A glutamine on a short strand lay at the heart of this site on TsaE, a tRNA threonylcarbamoyladenosine biosynthesis protein from Sphingomonadales. Around it were loops and a helical patch of leucines and acidic residues. The binder was a 74-residue miniprotein that met the site with two helices. All structures and binding outcomes here came from computational prediction, not experiment.

Target sequence: MILKTEEDMRAFGRELAGTLHAGDWVSIDGPLGAGKTVLCAGILQGLGFRGEVASPSYAIVHQYEPPEVSIAVAHADLYRLDGVADLEELGLADERSDRITLVEWAGRAGPEYTVPTLSIDIQPQPDGSRTVQMKTEENDATD

Starting binder: GPLRRAYILEQYRLYRALKKRMYAAGVPVEGFHEYDRQYVEVGKVIAERELDPARVERALAELRALAERHIAAQ

The predicted pose of the binder on its target:
């Protein structure tokens, strides 16, 4: 799909939130400034969050719990991590069943860490719009 | 390096543990927003080109103190 504005990206996130459930792992990739955090802010808004969503690039992971959201959320940004070993120490996958996990720069984890239930790729276009490609991934029953 | 990685993990574990305590204590949403802002500042100190362990330790102590003040106010 093609999204023309930042508000379109945020609105898409609000709509997407209605399809998400505890256990969902949403991998969000694209270059710096593509709108990954704007999409995540839209998702959090769709789950009832009314505060300001800061990029987690420095803090790595932000946690959101009811009642500030309707479903618990971990919002992670892997840009500053050096690899999958750092993720294993954070324990994100161990706790994925109880919350929605939103992961920016998910390619840093590599394919062996965990299988996302939804993968999103955001690419900026020369005209300032964004292309958004989505792939639903089946997670193995072992999680 | 290894020290910066250790601080990244420590700040996250501390943040999560204290945020759960803040929820259990009934801390209002505004308190969570303030706490999350301070957590981001800790992350910035850890991310500085020249890692300063004394500054990181002070920032972690301030984060803990902020959470504990919100909990105590309930």

Each step altered the current lead, the best design up to that point, and was compared with it.

## Step 1: L9F+K20R

On the binder's first helix, L9 rested against target E89 and L90, while K20 had no steady partner. The pair came out far ahead in the prediction and became the current lead. F9 also reached target D86, and binder Y12 gained a hydrogen bond to target Q63. R20 stayed free, so the broader ring was the likelier contributor, though neither change was tested alone.

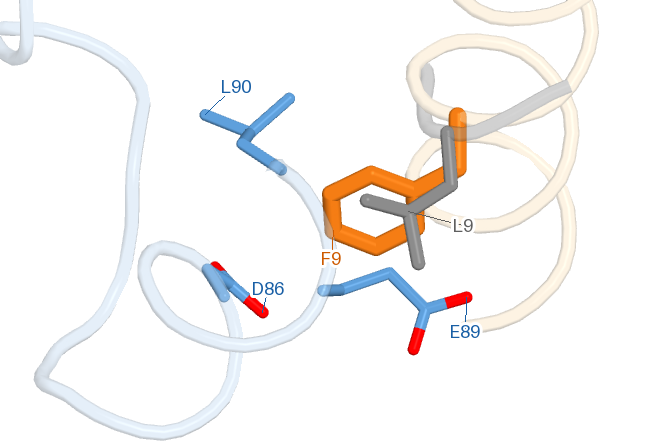
L9F beside target D86, E89 and L90, with the old side chain gray, the new one orange and target residues blue. Each close-up shows one of several predicted models, with close polar atoms joined by dashes; a bond that most other predictions lack is treated as absent in the text.

## Step 2: F9L+K44I

F9 covered target D86, E89 and L90, and K44, on the second helix, leaned on target Y58. This design fell far behind in the prediction. I44 still touched Y58, but L9 lost D86, and binder Y12 let go of Q63. That fitted a role for the ring, although K44I may have contributed.

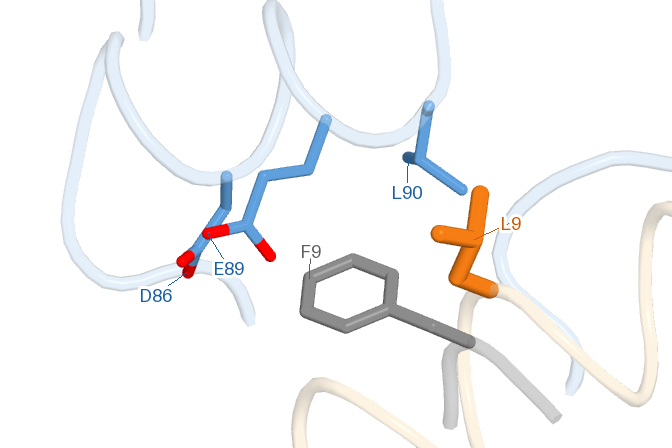
F9L with target D86, E89 and L90.

## Step 3: R5N+Y12I

Binder R5 formed a salt bridge with target D86, while Y12 lay against V61 and L90 and hydrogen-bonded to Q63. The prediction put the variant far behind. N5 only grazed D82, and I12 touched I60, V61 and L90 but missed Q63. Either lost polar link could have mattered.

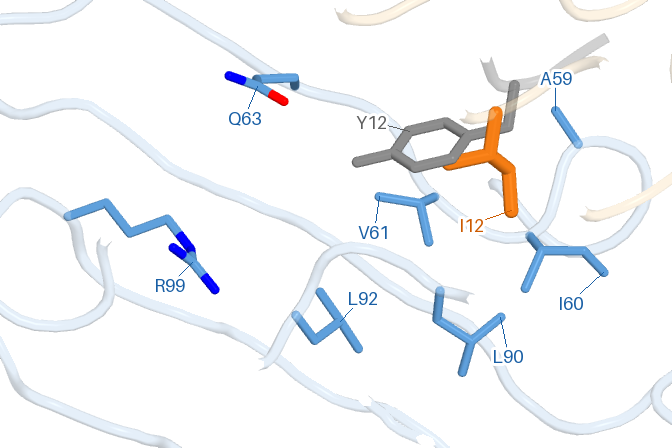
Y12I among target I60, V61, Q63 and L90.

## Step 4: Y23A+F32M

Binder Y23 lay along a target loop, hydrogen-bonding to the E65 backbone and to E68, which binder F32 also touched. Together the changes came out behind in the prediction. M32 kept its contact, whereas A23 retained only a touch on E65. Binder R20 found salt bridges to E65 and E95, perhaps cushioning the loss.

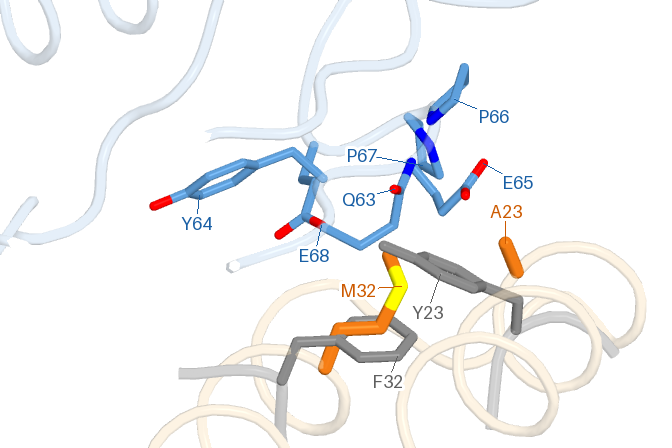
Y23A and F32M by the target stretch from Q63 to E68.

## Step 5: Y12F+R16K

Binder Y12 donated or accepted a hydrogen bond at target Q63; R16 touched Q63 and paired with E95, close to the positive R99. Conservative as they were, the changes landed far behind in the prediction. K16 kept the salt bridge and F12 the packing, leaving the missing hydroxyl as the main suspect.

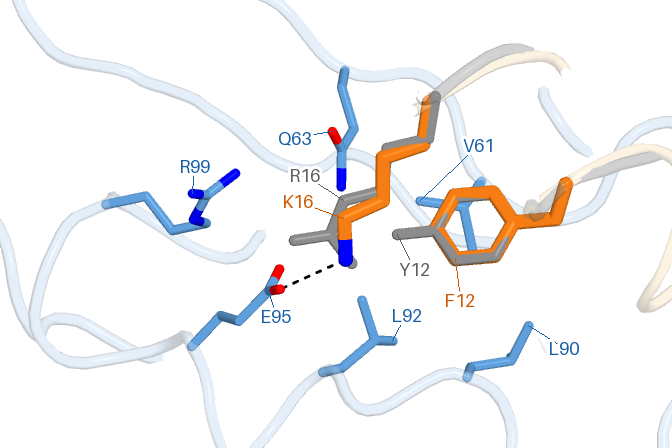
Y12F and R16K near target V61, Q63, L90, E95 and R99.

## Step 6: Y15L

Binder Y15 rested on target H62 and Q63 and hydrogen-bonded to the Q63 backbone. Leucine came out far behind in the prediction. It touched the same residues without that bond, and binder Q11 and Y12 lost their bonds to A59 and Q63. The tyrosine probably helped align the helix along the strand.

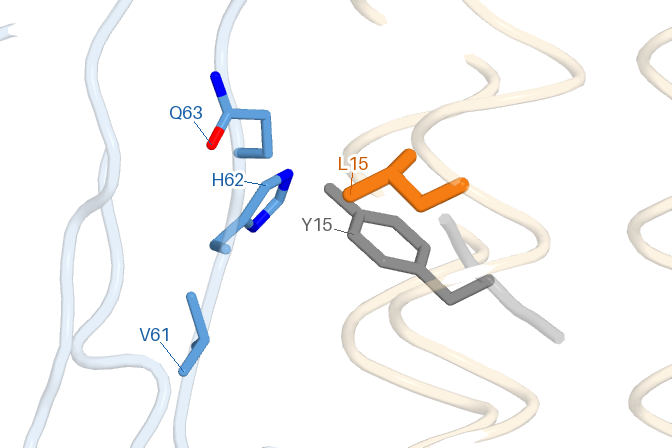
Y15L against target V61, H62 and Q63.

## Step 7: Y23W

Binder Y23 held the target's E65 backbone and E68 by hydrogen bonds. With tryptophan, the design dropped far behind in the prediction. W23 touched E65 and bonded to the P66 backbone instead, losing E68. The bulkier ring apparently could not reproduce the tyrosine's geometry.

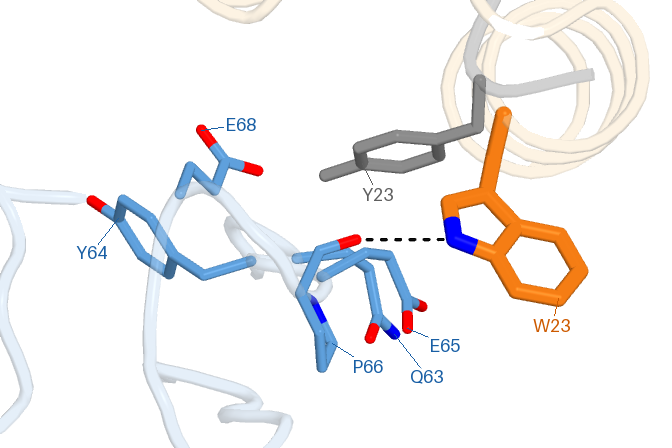
Y23W beside target E65, P66 and E68.

## Step 8: Y12K+Y23F

Binder Y12 spanned target V61, Q63 and L90, and Y23 gripped E65 and E68. This combination finished far behind in the prediction, and the binder shifted. K12 reached E95 and the L90 backbone, while F23 met P67 and E68 without hydrogen bonds. Binder R5 and F9 lost D86, suggesting that the new salt bridge was poor compensation for the original fit.

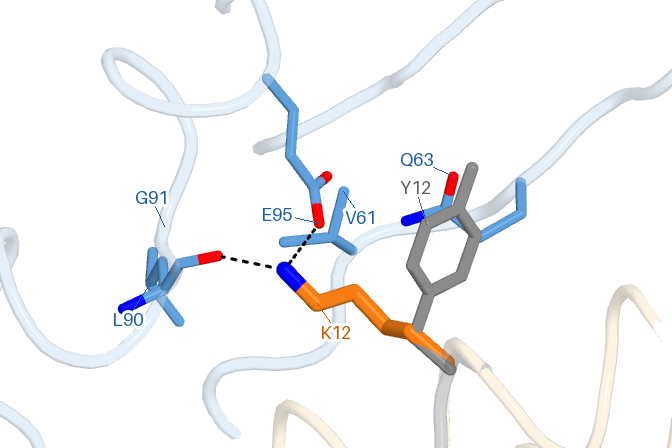
Y12K with target V61, Q63, L90, G91 and E95, the old binder overlaid on the new pose.

## Step 9: F9I

The ring of binder F9 lay across target D86, E89 and L90. Isoleucine left the design far behind in the prediction. It reached only E89, and binder Y12 and R16 came away from Q63. Hydrophobicity alone seemed insufficient here without a broad, flat side chain.

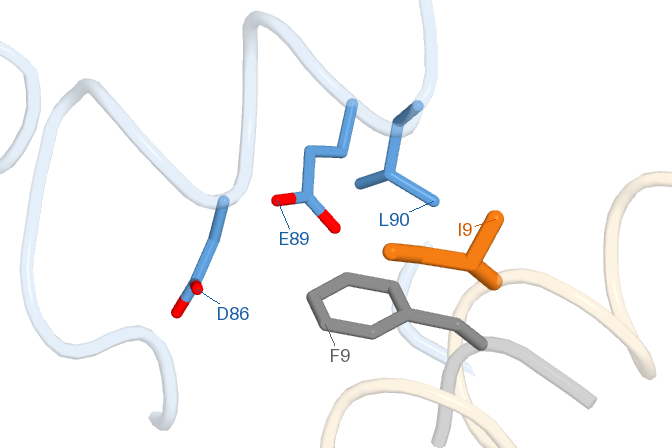
F9I facing target D86, E89 and L90.

## Step 10: F9Y+Y15F

Binder F9 sat on the target's helical patch, and Y15 bonded to the Q63 backbone. Moving the hydroxyl between them put the design far behind in the prediction. Y9 gained hydrogen bonds to D86 and E89, but F15 lost its backbone bond, as did binder Y23 at E65, and Y12 left Q63. The new bonds apparently did not make up for those along the strand and loop.

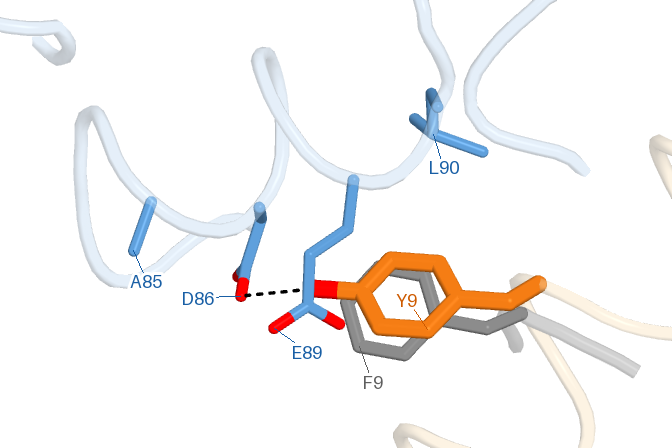
F9Y near target A85, D86, E89 and L90.

## Step 11: V29L

On the binder's second helix, V29 only just reached target E68. Leucine came out ahead in the prediction and was carried forward. L29 settled against E68, its extra length probably closing a gap beside the loop.

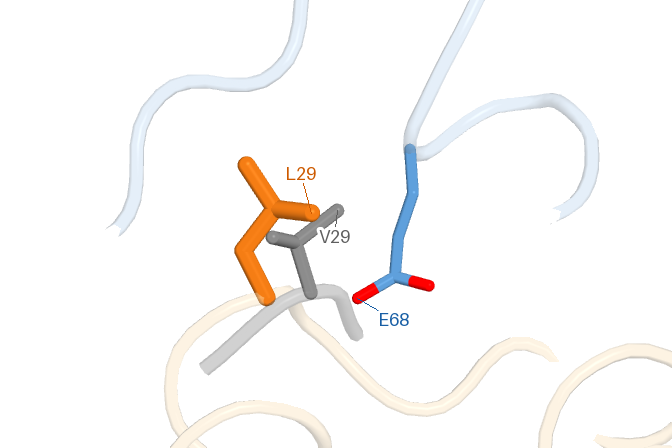
V29L next to target E68.

## Step 12: Y23I

In the current lead, binder Y23 contacted target P67 as well as E65 and E68. The prediction placed isoleucine far behind. I23 touched only E65, and binder Y12 lost Q63, so the shorter, nonpolar side chain seemed to loosen more than its own corner.

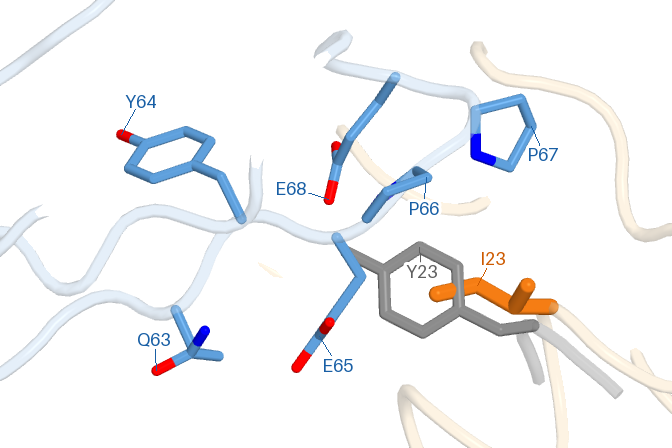
Y23I by target E65, P67 and E68.

## Step 13: Y23V

Valine replaced the same binder tyrosine, which bridged target E65 and E68. It came out far behind in the prediction. V23 kept only E65, presumably lacking both reach and a hydroxyl, and a new salt bridge from binder R20 to E95 did not rescue it.

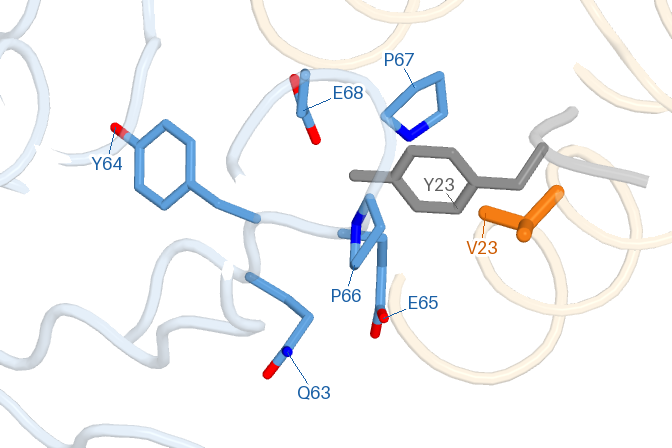
Y23V along the target stretch from Q63 to E68.

## Step 14: R16A

Binder R16 lay against target Q63, attracted to E95 but near the like charge of R99. Alanine ended up behind in the prediction. A16 made no steady contact, suggesting that the arginine's packing or salt bridge had been worth more than any repulsion cost.

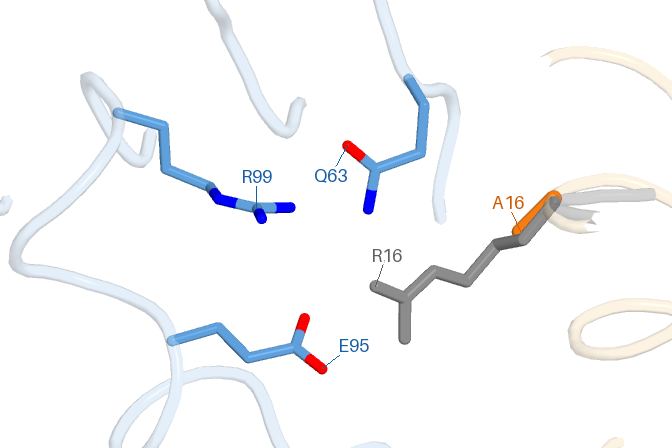
R16A with target Q63, E95 and R99.

## Step 15: E10R+R16W

Binder E10 had no steady partner, while R16 touched target Q63 and paired with E95. The variant moved ahead in the prediction and became the current lead. W16 lay against Q63 and E65, giving up the salt bridge but escaping the repulsion from R99. Broad packing may have served better than charge. R10 made no steady contact, though it could have helped through general attraction to this acidic surface.

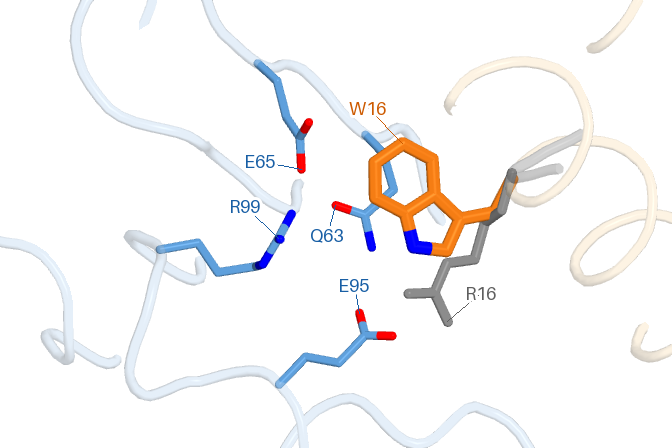
R16W among target Q63, E65, E95 and R99.

## Step 16: Y12R+D36Q

Binder Y12 contacted target V61 and L90 and bonded to Q63; D36, on the second helix, sat near the like-charged E68. The result was far behind in the prediction, and the binder could not be placed reliably. No new contacts could be trusted, though the earlier losses involving Y12 cast suspicion on that change.

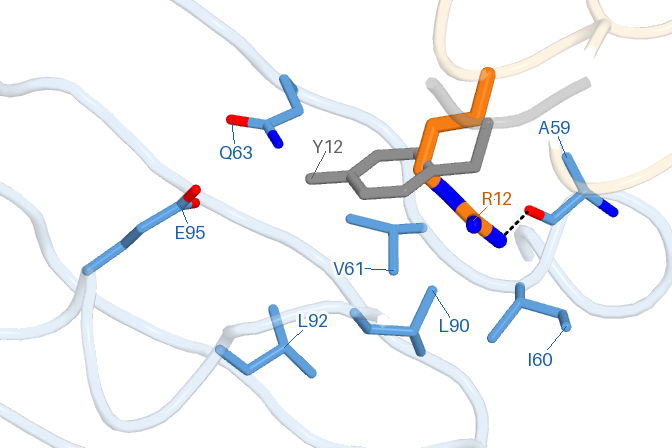
Y12R near target V61, Q63, L90 and E95.

## Step 17: R5A+F32D

Binder R5 paired with target D86, and F32 rested against E68. These changes came out far behind in the prediction. Neither new residue held a steady contact, and binder Q11 lost its bond to A59. The missing salt bridge and an acid introduced near E68 were both plausible causes.

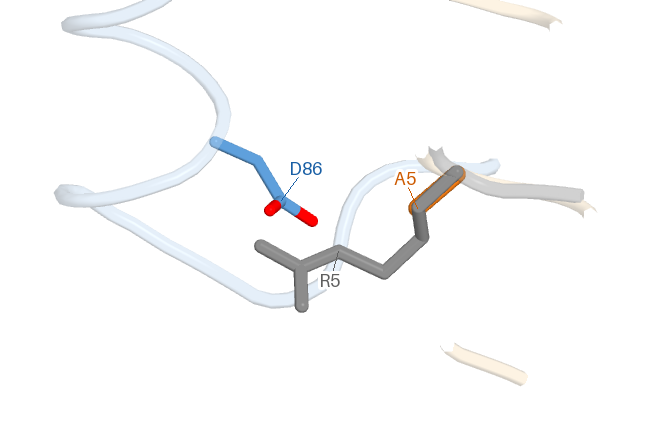
R5A opposite target D86.

## Step 18: Y23Q

Binder Y23 still lay across target E65, P67 and E68 with its hydrogen bonds intact. Glutamine trailed far behind in the prediction. Q23 merely touched E65, suggesting that polarity without the ring's shape and reach was not enough.

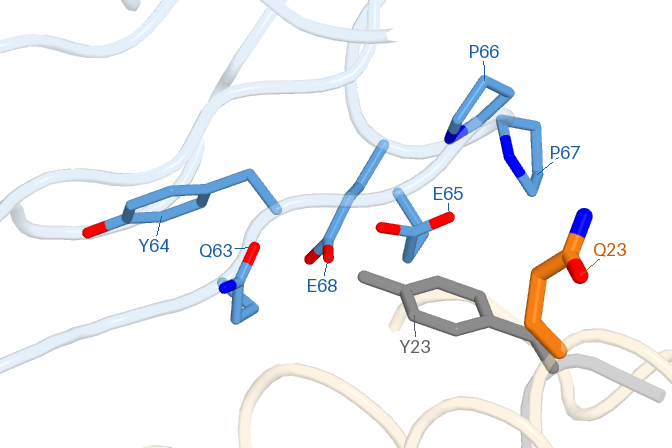
Y23Q beside target E65, P67 and E68.

## What the target wanted

The best design came from step 15 and carried L9F+E10R+R16W+K20R+V29L. It came out far ahead of the start in the prediction, with a confidently modelled interface.

Final binder: GPLRRAYIFRQYRLYWALKRRMYAAGVPLEGFHEYDRQYVEVGKVIAERELDPARVERALAELRALAERHIAAQ

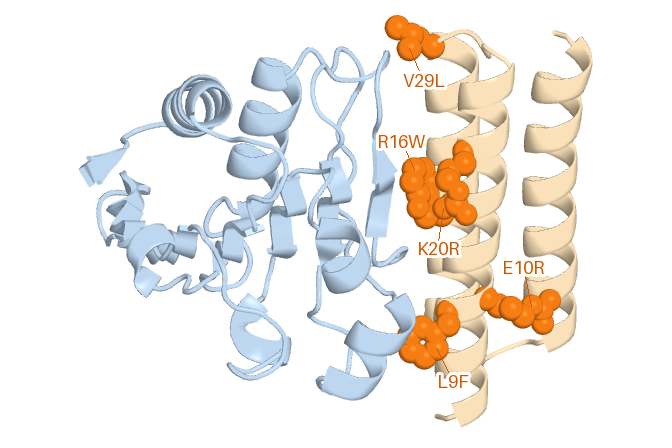
The final complex, with the target pale blue, the binder pale orange and side chains that differ from the start as orange spheres.

The predictions favored a row of aromatic residues on the binder's first helix. F9 covered target D86, E89 and L90, while tyrosines at 12, 15 and 23 combined packing with hydrogen bonds to Q63 and the E65 to E68 loop. The evidence was cleanest for F9, Y15 and Y23, since Y12 was only changed alongside other residues. Position 16 appeared to want a large side chain against Q63, and position 29 preferred leucine to valine beside E68.

Around this core, the favored design kept salt bridges from binder R5, R13 and K19 to target D86, E89 and E68. Binder Q11 and Y39 bonded to the A59 backbone, F32 touched E68, and K44 and A47 met Y58. Most of these were never tested individually.

The predictions argued against aliphatic replacements for the first helix's aromatics, against stripping hydroxyls from its tyrosines, and against tryptophan or glutamine at 23. Less firmly, they discouraged a positive charge at 12 or an acid at 32. New polar contacts repeatedly failed to compensate when the hold on Q63 and the adjoining loop was weakened.